# Designing a minibinder against a MafI family immunity protein

The target was a MafI family immunity protein from Actinomycetes: MTVDREALQAGWSRTRGHLDTARARLAGRPGIDLSVTLDFLERNELGLAFDCLVDLGGDHDAPLAFWQDLDRAARDMRLYSDALHKPHLTSTDLCRRRLAAASEQG

The starting binder had 65 residues in three helices: MSRKDLTPEERIEARAEKELESFKKLKEVAEKTDDPEAVEKEFEKVMELFNGVSELALELFLKVF

Predicted structure:
């Protein structure tokens, strides 16, 4: 069985794009350190970058658009599927709850 | 949970090890079942992990399998 690395890399680029957009919404805010998040993104550790962004967004009351970007990344990475044994389940639950809360505030 | 206990490199390796263990479990299930639909579904789960895993986890998977 041969893994198609080019197809995986294209999907990873799309996911990274969503994470980068979410990250950019936090740039320049006082008290936010993005150095670890940027390091994970550079290393293609998309799940770890997602985990860091969920924590930062929650700690800094990030806007709806931030959670929408993270939701897109989580869907691309299939993090909401119960059929996958991924180490990010706590972060995905937090992301869904934050998105729902931000959507109700309108 | 906490970045304070591990360096970024240690967190990457720890995550990759857990992902590799998940791959091994799914592969063992796929190899042992006699039900063709179950085998196909388990291989779909293994292939879906590559959509969300790091390049490091993929490299470790390819070295083992």
């Amino acid at each position: 069985m041969t893994v198609d690395r080019e197809a995986l890399q294209a999907g990873w680029s799309r996911t990274r794009g969503h994470l980068d957009t979410a990250r950019a919404r936090l740039a320049g805010r006082p008290g936010i350190d993005l150095s670890v998040t940027l390091d994970f993104l550079e290393r293609n550790e998309l799940g770890l970058a997602f985990d860091c962004l969920v924590d930062l967004g929650g700690d800094h009351d990030a806007p709806l658009a931030f959670w929408q970007d993270l939701d897109r990344a989580a869907r691309d990475m299939r993090l909401y599927s119960d059929a996958l044994h991924k180490p990010h389940l706590t972060s995905t639950d937090l992301c869904r709850r934050r998105l729902a809360a931000a959507s109700e505030q309108g | 949970m906490s970045r304070k206990d591990l360096t970024p490199e240690e967190r990457i390796e720890a995550r990759a090890e857990k992902e590799l263990e998940s791959f091994k479990k799914l592969k063992e299930v796929a190899e042992k079942t006699d039900d063709p639909e179950a085998v196909e579904k388990e291989f779909e789960k293994v292939m879906e992990l590559f959509n969300g895993v790091s390049e490091l986890a993929l490299e470790l998977f390819l070295k083992v399998f």

The site offered hydrophobic surface around target V3, L8 and W12 and around F40 and L48, alongside charged R43, E45 and R78. Binder helix 1 began against the F40 region, while helices 2 and 3 met the W12 region. All structures were computed, and each change's effect was inferred from the predicted interface rather than measured. Below, the template means the best design so far.

## Design 1

The replacements were R to M at position 11, I to D at 12 and F to W at 50. R11 had grazed target F40, I12 had rested against target F40, R43 and E45, and F50 against target L8. With these in the binder, predicted affinity fell. No reliable complex emerged; aspartate beside target E45 may have been repulsive.

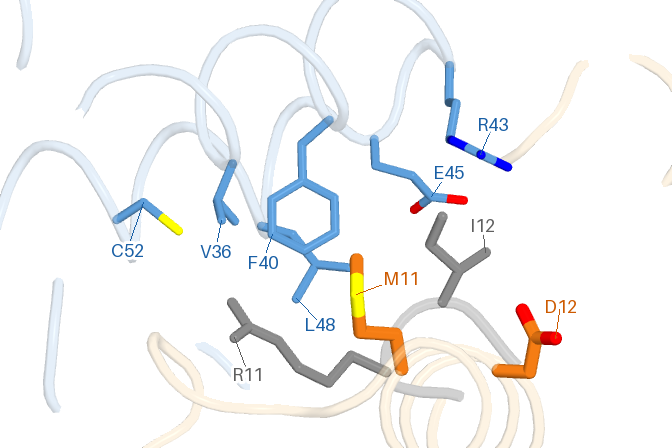
R to M at 11 and I to D at 12, overlaid on the template near target F40 and E45, with old side chains gray, new ones orange and target residues blue. These views use one predicted model apiece and draw its polar contacts as dashes; the description keeps to bonds found in a majority of the models.

## Design 2

This changed G to F at position 52, V to L at 53 and S to E at 54. The first two had brushed target M77 and W12, respectively; S54 had hydrogen-bonded to target E45. Computed affinity was lower than the template's. The binder's placement was uncertain, perhaps reflecting crowding or repulsion between glutamates.

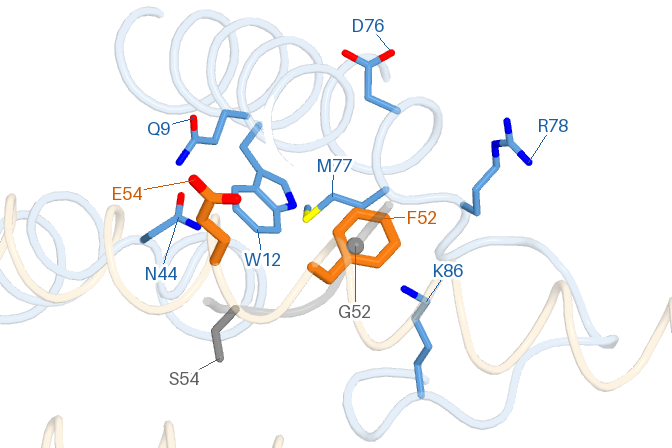
G to F at 52 and S to E at 54, overlaid on the template near target W12, N44 and M77.

## Design 3

Next came R to N at position 15, M to I at 47 and S to G at 54. R15 had contacted target L48 and H88, M47 nothing consistently, and S54 target E45. Predicted binding was better, and this became the template.

N15 kept the hydrogen bond to target H88 and added P87, while I47 reached target V3. That packing may have outweighed the hydrogen bond lost at 54.

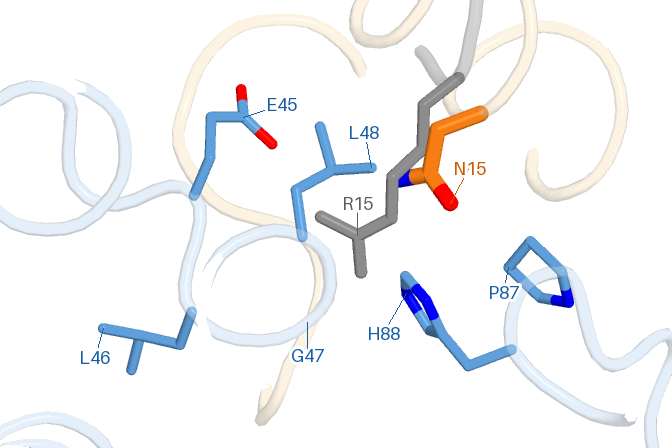
R to N at 15, near target L48, P87 and H88.

## Design 4

Here R went to Q at position 11 and N to R at 15. R11 had touched target F40, and N15 target L48, P87 and H88. The variant was predicted to bind about equally, so the template stayed. Q11 met target F40 and L48, and R15 formed a salt bridge with target D51. Losing binder G52's backbone hydrogen bond to target G47 possibly offset the gains.

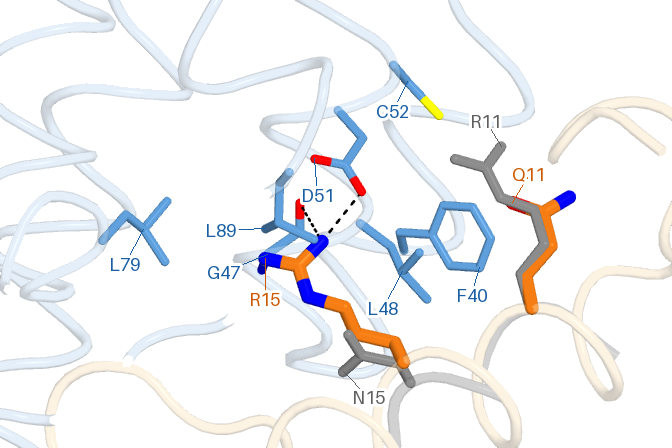
N to R at 15 and R to Q at 11, near target F40, L48 and D51.

## Design 5

N to R at position 15 returned, with N to P at 51 and G to A at 52. The old residues' target partners included H88, M77 and G47, respectively. Weaker binding was expected, and no dependable pose appeared. Since arginine had been tolerated before, backbone restriction at 51 and 52 seemed the likelier cause.

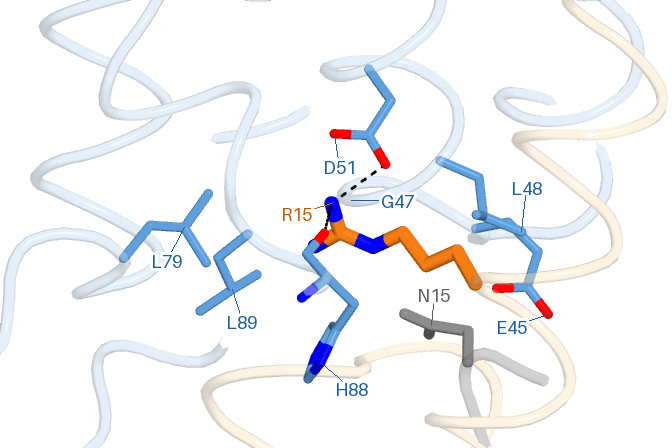
N to R at 15, near target G47, D51 and H88.

## Design 6

The replacements were E to A at position 19, I to K at 47 and F to I at 50, at contacts with target P87, V3 and L8, respectively. Following them, the modelled complex was far less stable. Its geometry was unresolved, but adding charge and removing a ring plausibly suited the hydrophobic patch poorly.

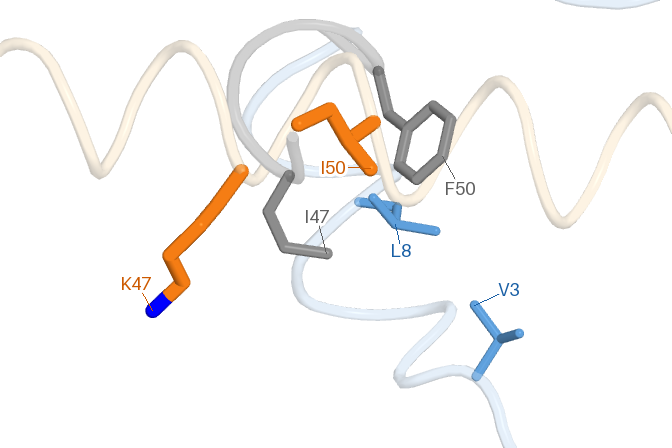
I to K at 47 and F to I at 50, near target V3 and L8.

## Design 7

This changed E to L at position 21, L to H at 49 and N to T at 51. E21 had skimmed target H85, while L49 and N51 had leaned on target L84 and M77. With these replacements, predicted affinity dropped. New contacts were uncertain; polar histidine may have packed less well than leucine.

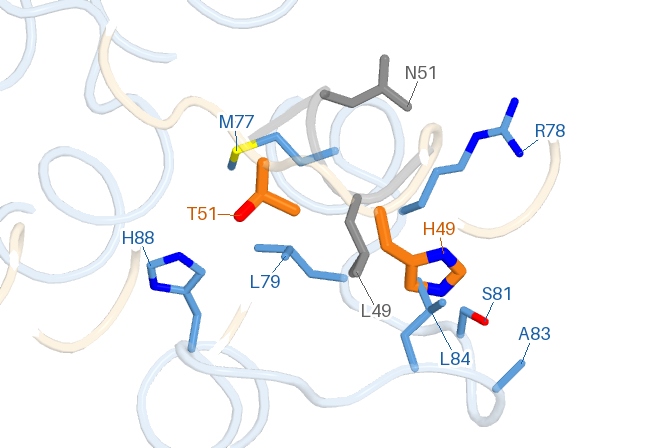
N to T at 51 and L to H at 49, overlaid on the template near target M77 and L84.

## Design 8

Next were R to K at position 3, K to Y at 45 and L to Y at 49. R3 had salt-bridged target D55 and hydrogen-bonded to S91; the others had lain by target L84. Computed affinity came out lower, without a trustworthy pose. Lysine perhaps could not reproduce arginine's polar contacts.

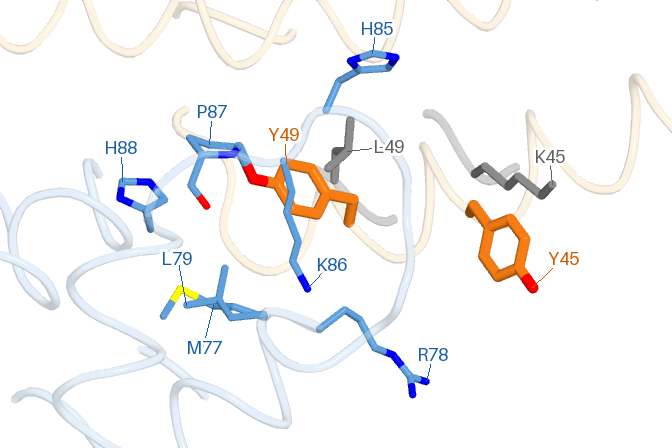
L to Y at 49 and K to Y at 45, near target R78, H85 and P87.

## Design 9

S to E at position 22 accompanied K to Y at 45. The originals had only brushed target H85 and L84. Predicted binding was worse than the template's. The binder could not be placed reliably, and those faint contacts did not explain the loss.

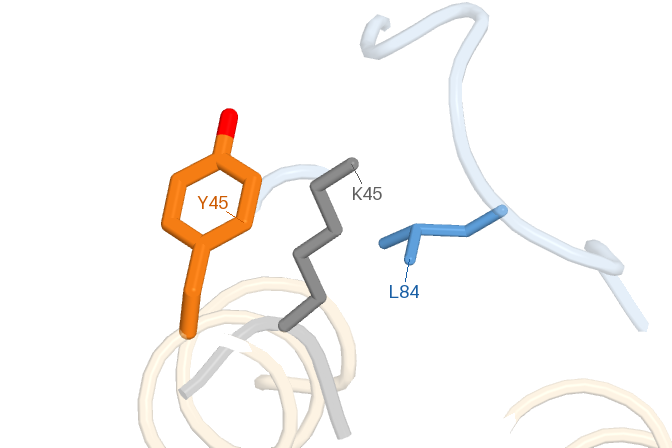
K to Y at 45, overlaid on the template near target L84.

## Design 10

Here F went to P at position 43, E to L at 55 and L to F at 62. F43 had covered target M1 and T2, E55 had salt-bridged target R5, and L62 had touched target V3. The variant was predicted to bind worse. No clear pose emerged; proline may have disrupted helix 2.

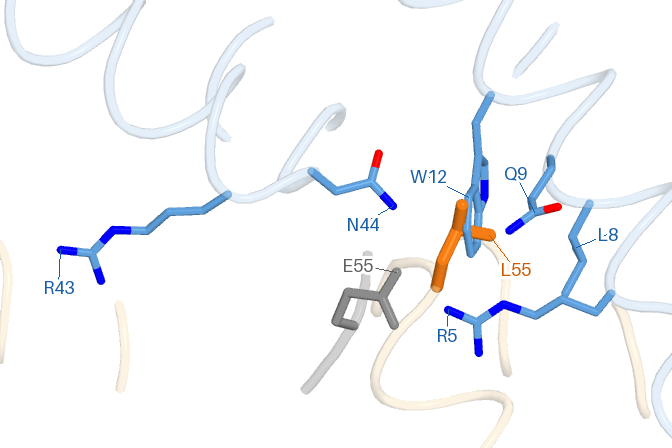
E to L at 55, overlaid on the template near target R5 and W12.

## Design 11

This changed R to P at position 3, E to L at 9 and N to L at 15. R3 and E9 had formed salt bridges with target D55 and R43, and N15 a hydrogen bond with target H88. Much weaker binding was expected. Placement was unreliable, plausibly because none of the new side chains could supply those polar interactions.

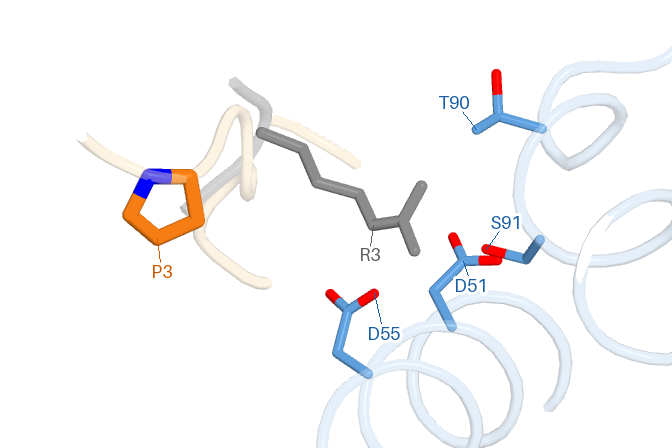
R to P at 3, overlaid on the template near target D55 and S91.

## Design 12

N to I at position 51 and E to Q at 55 altered residues that had met target M77 and R5. Afterwards, the modelled complex was about equally stable, and the template stayed. I51 contacted target G11, W12 and M77, while Q55 hydrogen-bonded to target N44. These gains may have balanced losses that included the salt bridge to target R5.

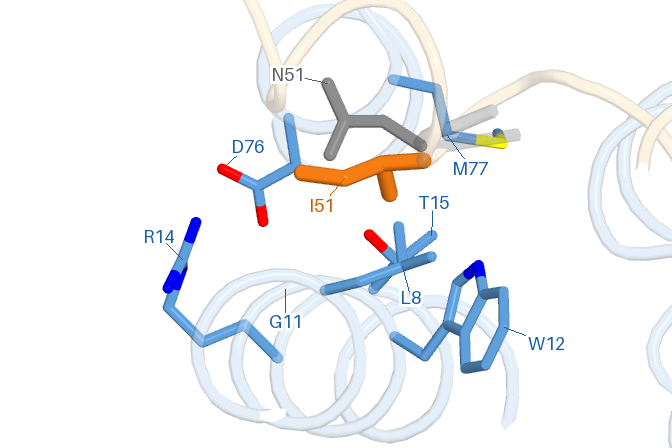
N to I at 51, near target G11, W12 and M77.

## Design 13

The replacements were E to I at position 19, E to L at 55 and L to F at 58. E19 had touched target P87, and the others target R5. With these in place, predicted affinity declined. The pose was uncertain, but removing the acid beside target R5 without a polar substitute may have contributed.

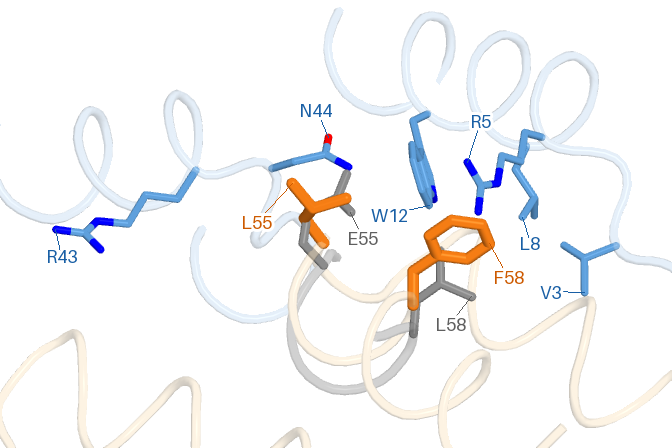
L to F at 58 and E to L at 55, near target R5, L8 and W12.

## Design 14

Next came N to M at position 51, G to Q at 52 and L to P at 56. N51 had touched target M77, G52 had hydrogen-bonded to target G47, and L56 had grazed target E45. Computed affinity was far higher, making this the template.

M51 lay against target M77 and R78. Q52 kept its backbone bond, added hydrogen bonds to target H88 and the R78 backbone, and contacted L79. P56 met target N44 and E45, and binder V53 gained backbone bonds to target L46 and G47. This network probably anchored the end of helix 2, though no replacement was tested alone.

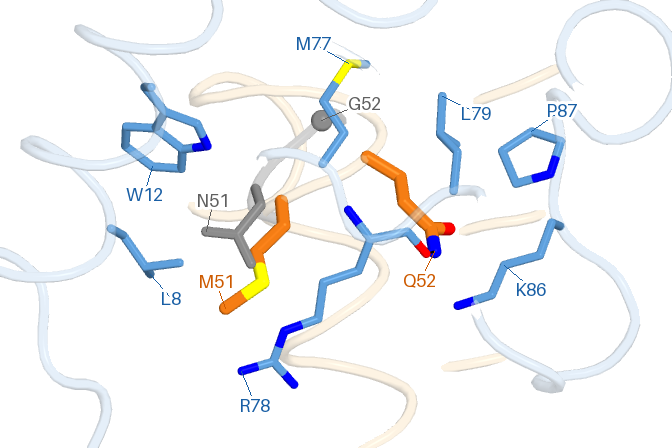
G to Q at 52 and N to M at 51, near target M77, R78 and L79.

## Design 15

This changed R to S at position 11, F to W at 43 and F to M at 50. R11 had contacted target L48, F43 target M1 through V3, and F50 target V3, L8 and W12. Predicted binding was worse. S11 and W43 kept their partners, but M50 lost target V3 and binder E55 lost its salt bridge; either could have mattered.

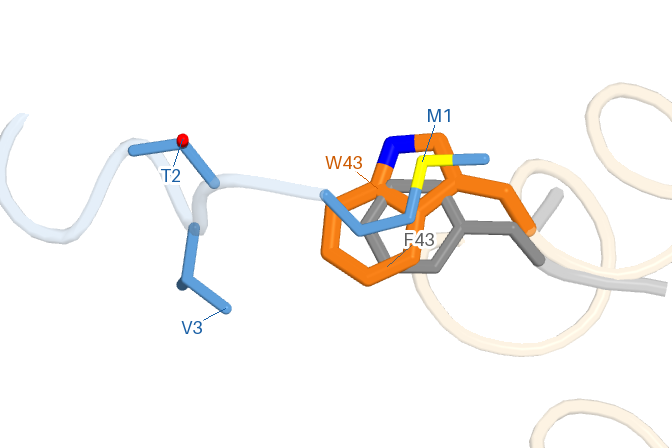
F to W at 43, near target M1, T2 and V3.

## Design 16

F to M at position 43 accompanied E to M at 55. F43 had covered the target's N-terminus, and E55 had engaged target R5 and W12. The variant was predicted to bind less well. M43 made only glancing contact, while M55 met target W12 and N44 without the salt bridge, suggesting both packing and electrostatic costs.

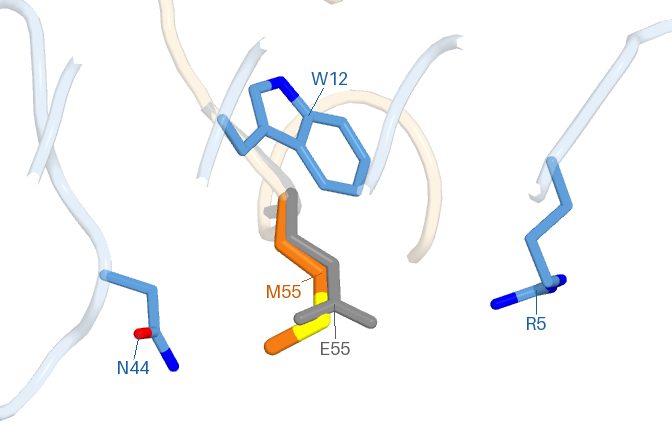
E to M at 55, near target R5, W12 and N44.

## Design 17

Here N went to Q at position 15 and E to L at 19. N15 by then only brushed target L48 and H88, and E19 had no consistent partner. Tighter binding was expected, and this became the template. Q15 hydrogen-bonded to target E45 and rested against L48, perhaps through its longer reach. L19 made no lasting target contact, leaving its role unexplained.

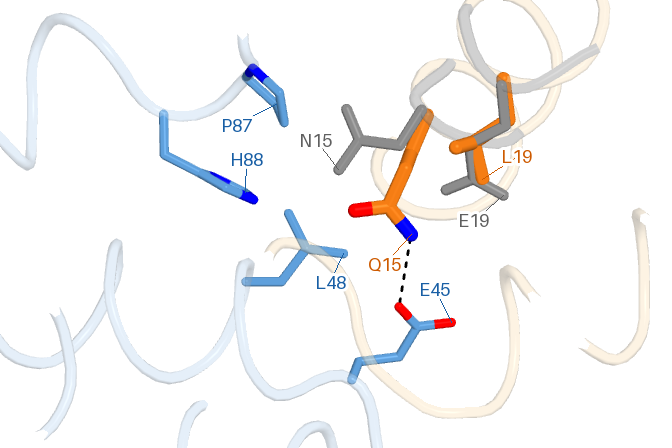
N to Q at 15 and E to L at 19, near target E45, L48 and P87.

## Design 18

The replacements were F to L at position 50, Q to F at 52 and V to Y at 53. F50 had contacted target V3, L8 and W12; Q52 had hydrogen-bonded to target R78 and H88, and V53 to target L46 and G47. Following these changes, the modelled complex was far less stable.

L50 lost target V3. F52 hydrogen-bonded through its backbone to target G47, and Y53 bonded to target H88, but the template's hydrogen bonds at both positions disappeared. New aromatic packing apparently could not compensate.

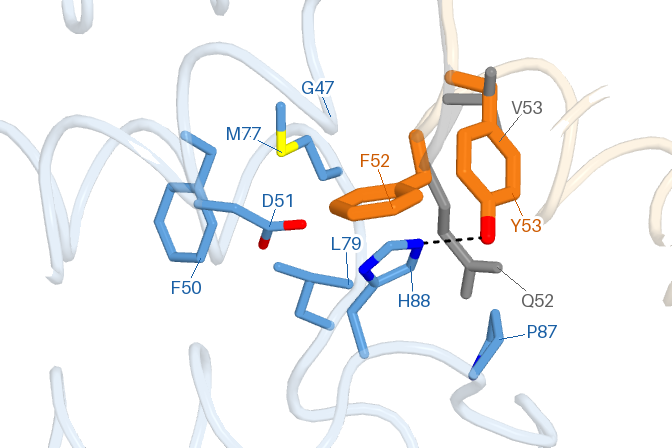
Q to F at 52 and V to Y at 53, near target G47, L79 and H88.

## What the target wanted

Design 17 was best overall, with predicted binding far better than the start: MSRKDLTPEERIEAQAEKLLESFKKLKEVAEKTDDPEAVEKEFEKVIELFMQVGEPALELFLKVF

It carried the new residues Q15, L19, I47, M51, Q52, G54 and P56.

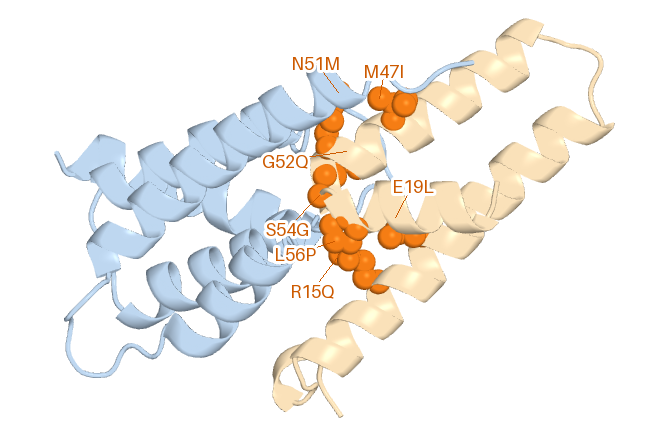
The final complex, with the target pale blue, the binder pale orange and side chains differing from the start as orange spheres.

The predictions favored phenylalanines at binder positions 43 and 50 against the target's hydrophobic N-terminal region, methionine at 51 against target M77, and hydrogen bonding through binder Q52 and the V53 backbone, with P56 alongside. On helix 1, they favored hydrophobic I12 against target F40 and polar Q15 reaching target E45. Binder R3, E9 and E55 complemented target D55, R43 and R5, although glutamine at 55 was tolerated in one combination.

They disfavored designs that put charge at binder 12 or 47, proline at 43 or 51, or rings at 49, 52 or 53, as well as those that replaced F50 or made 55 hydrophobic. Because replacements always came in groups, each preference remained an inference.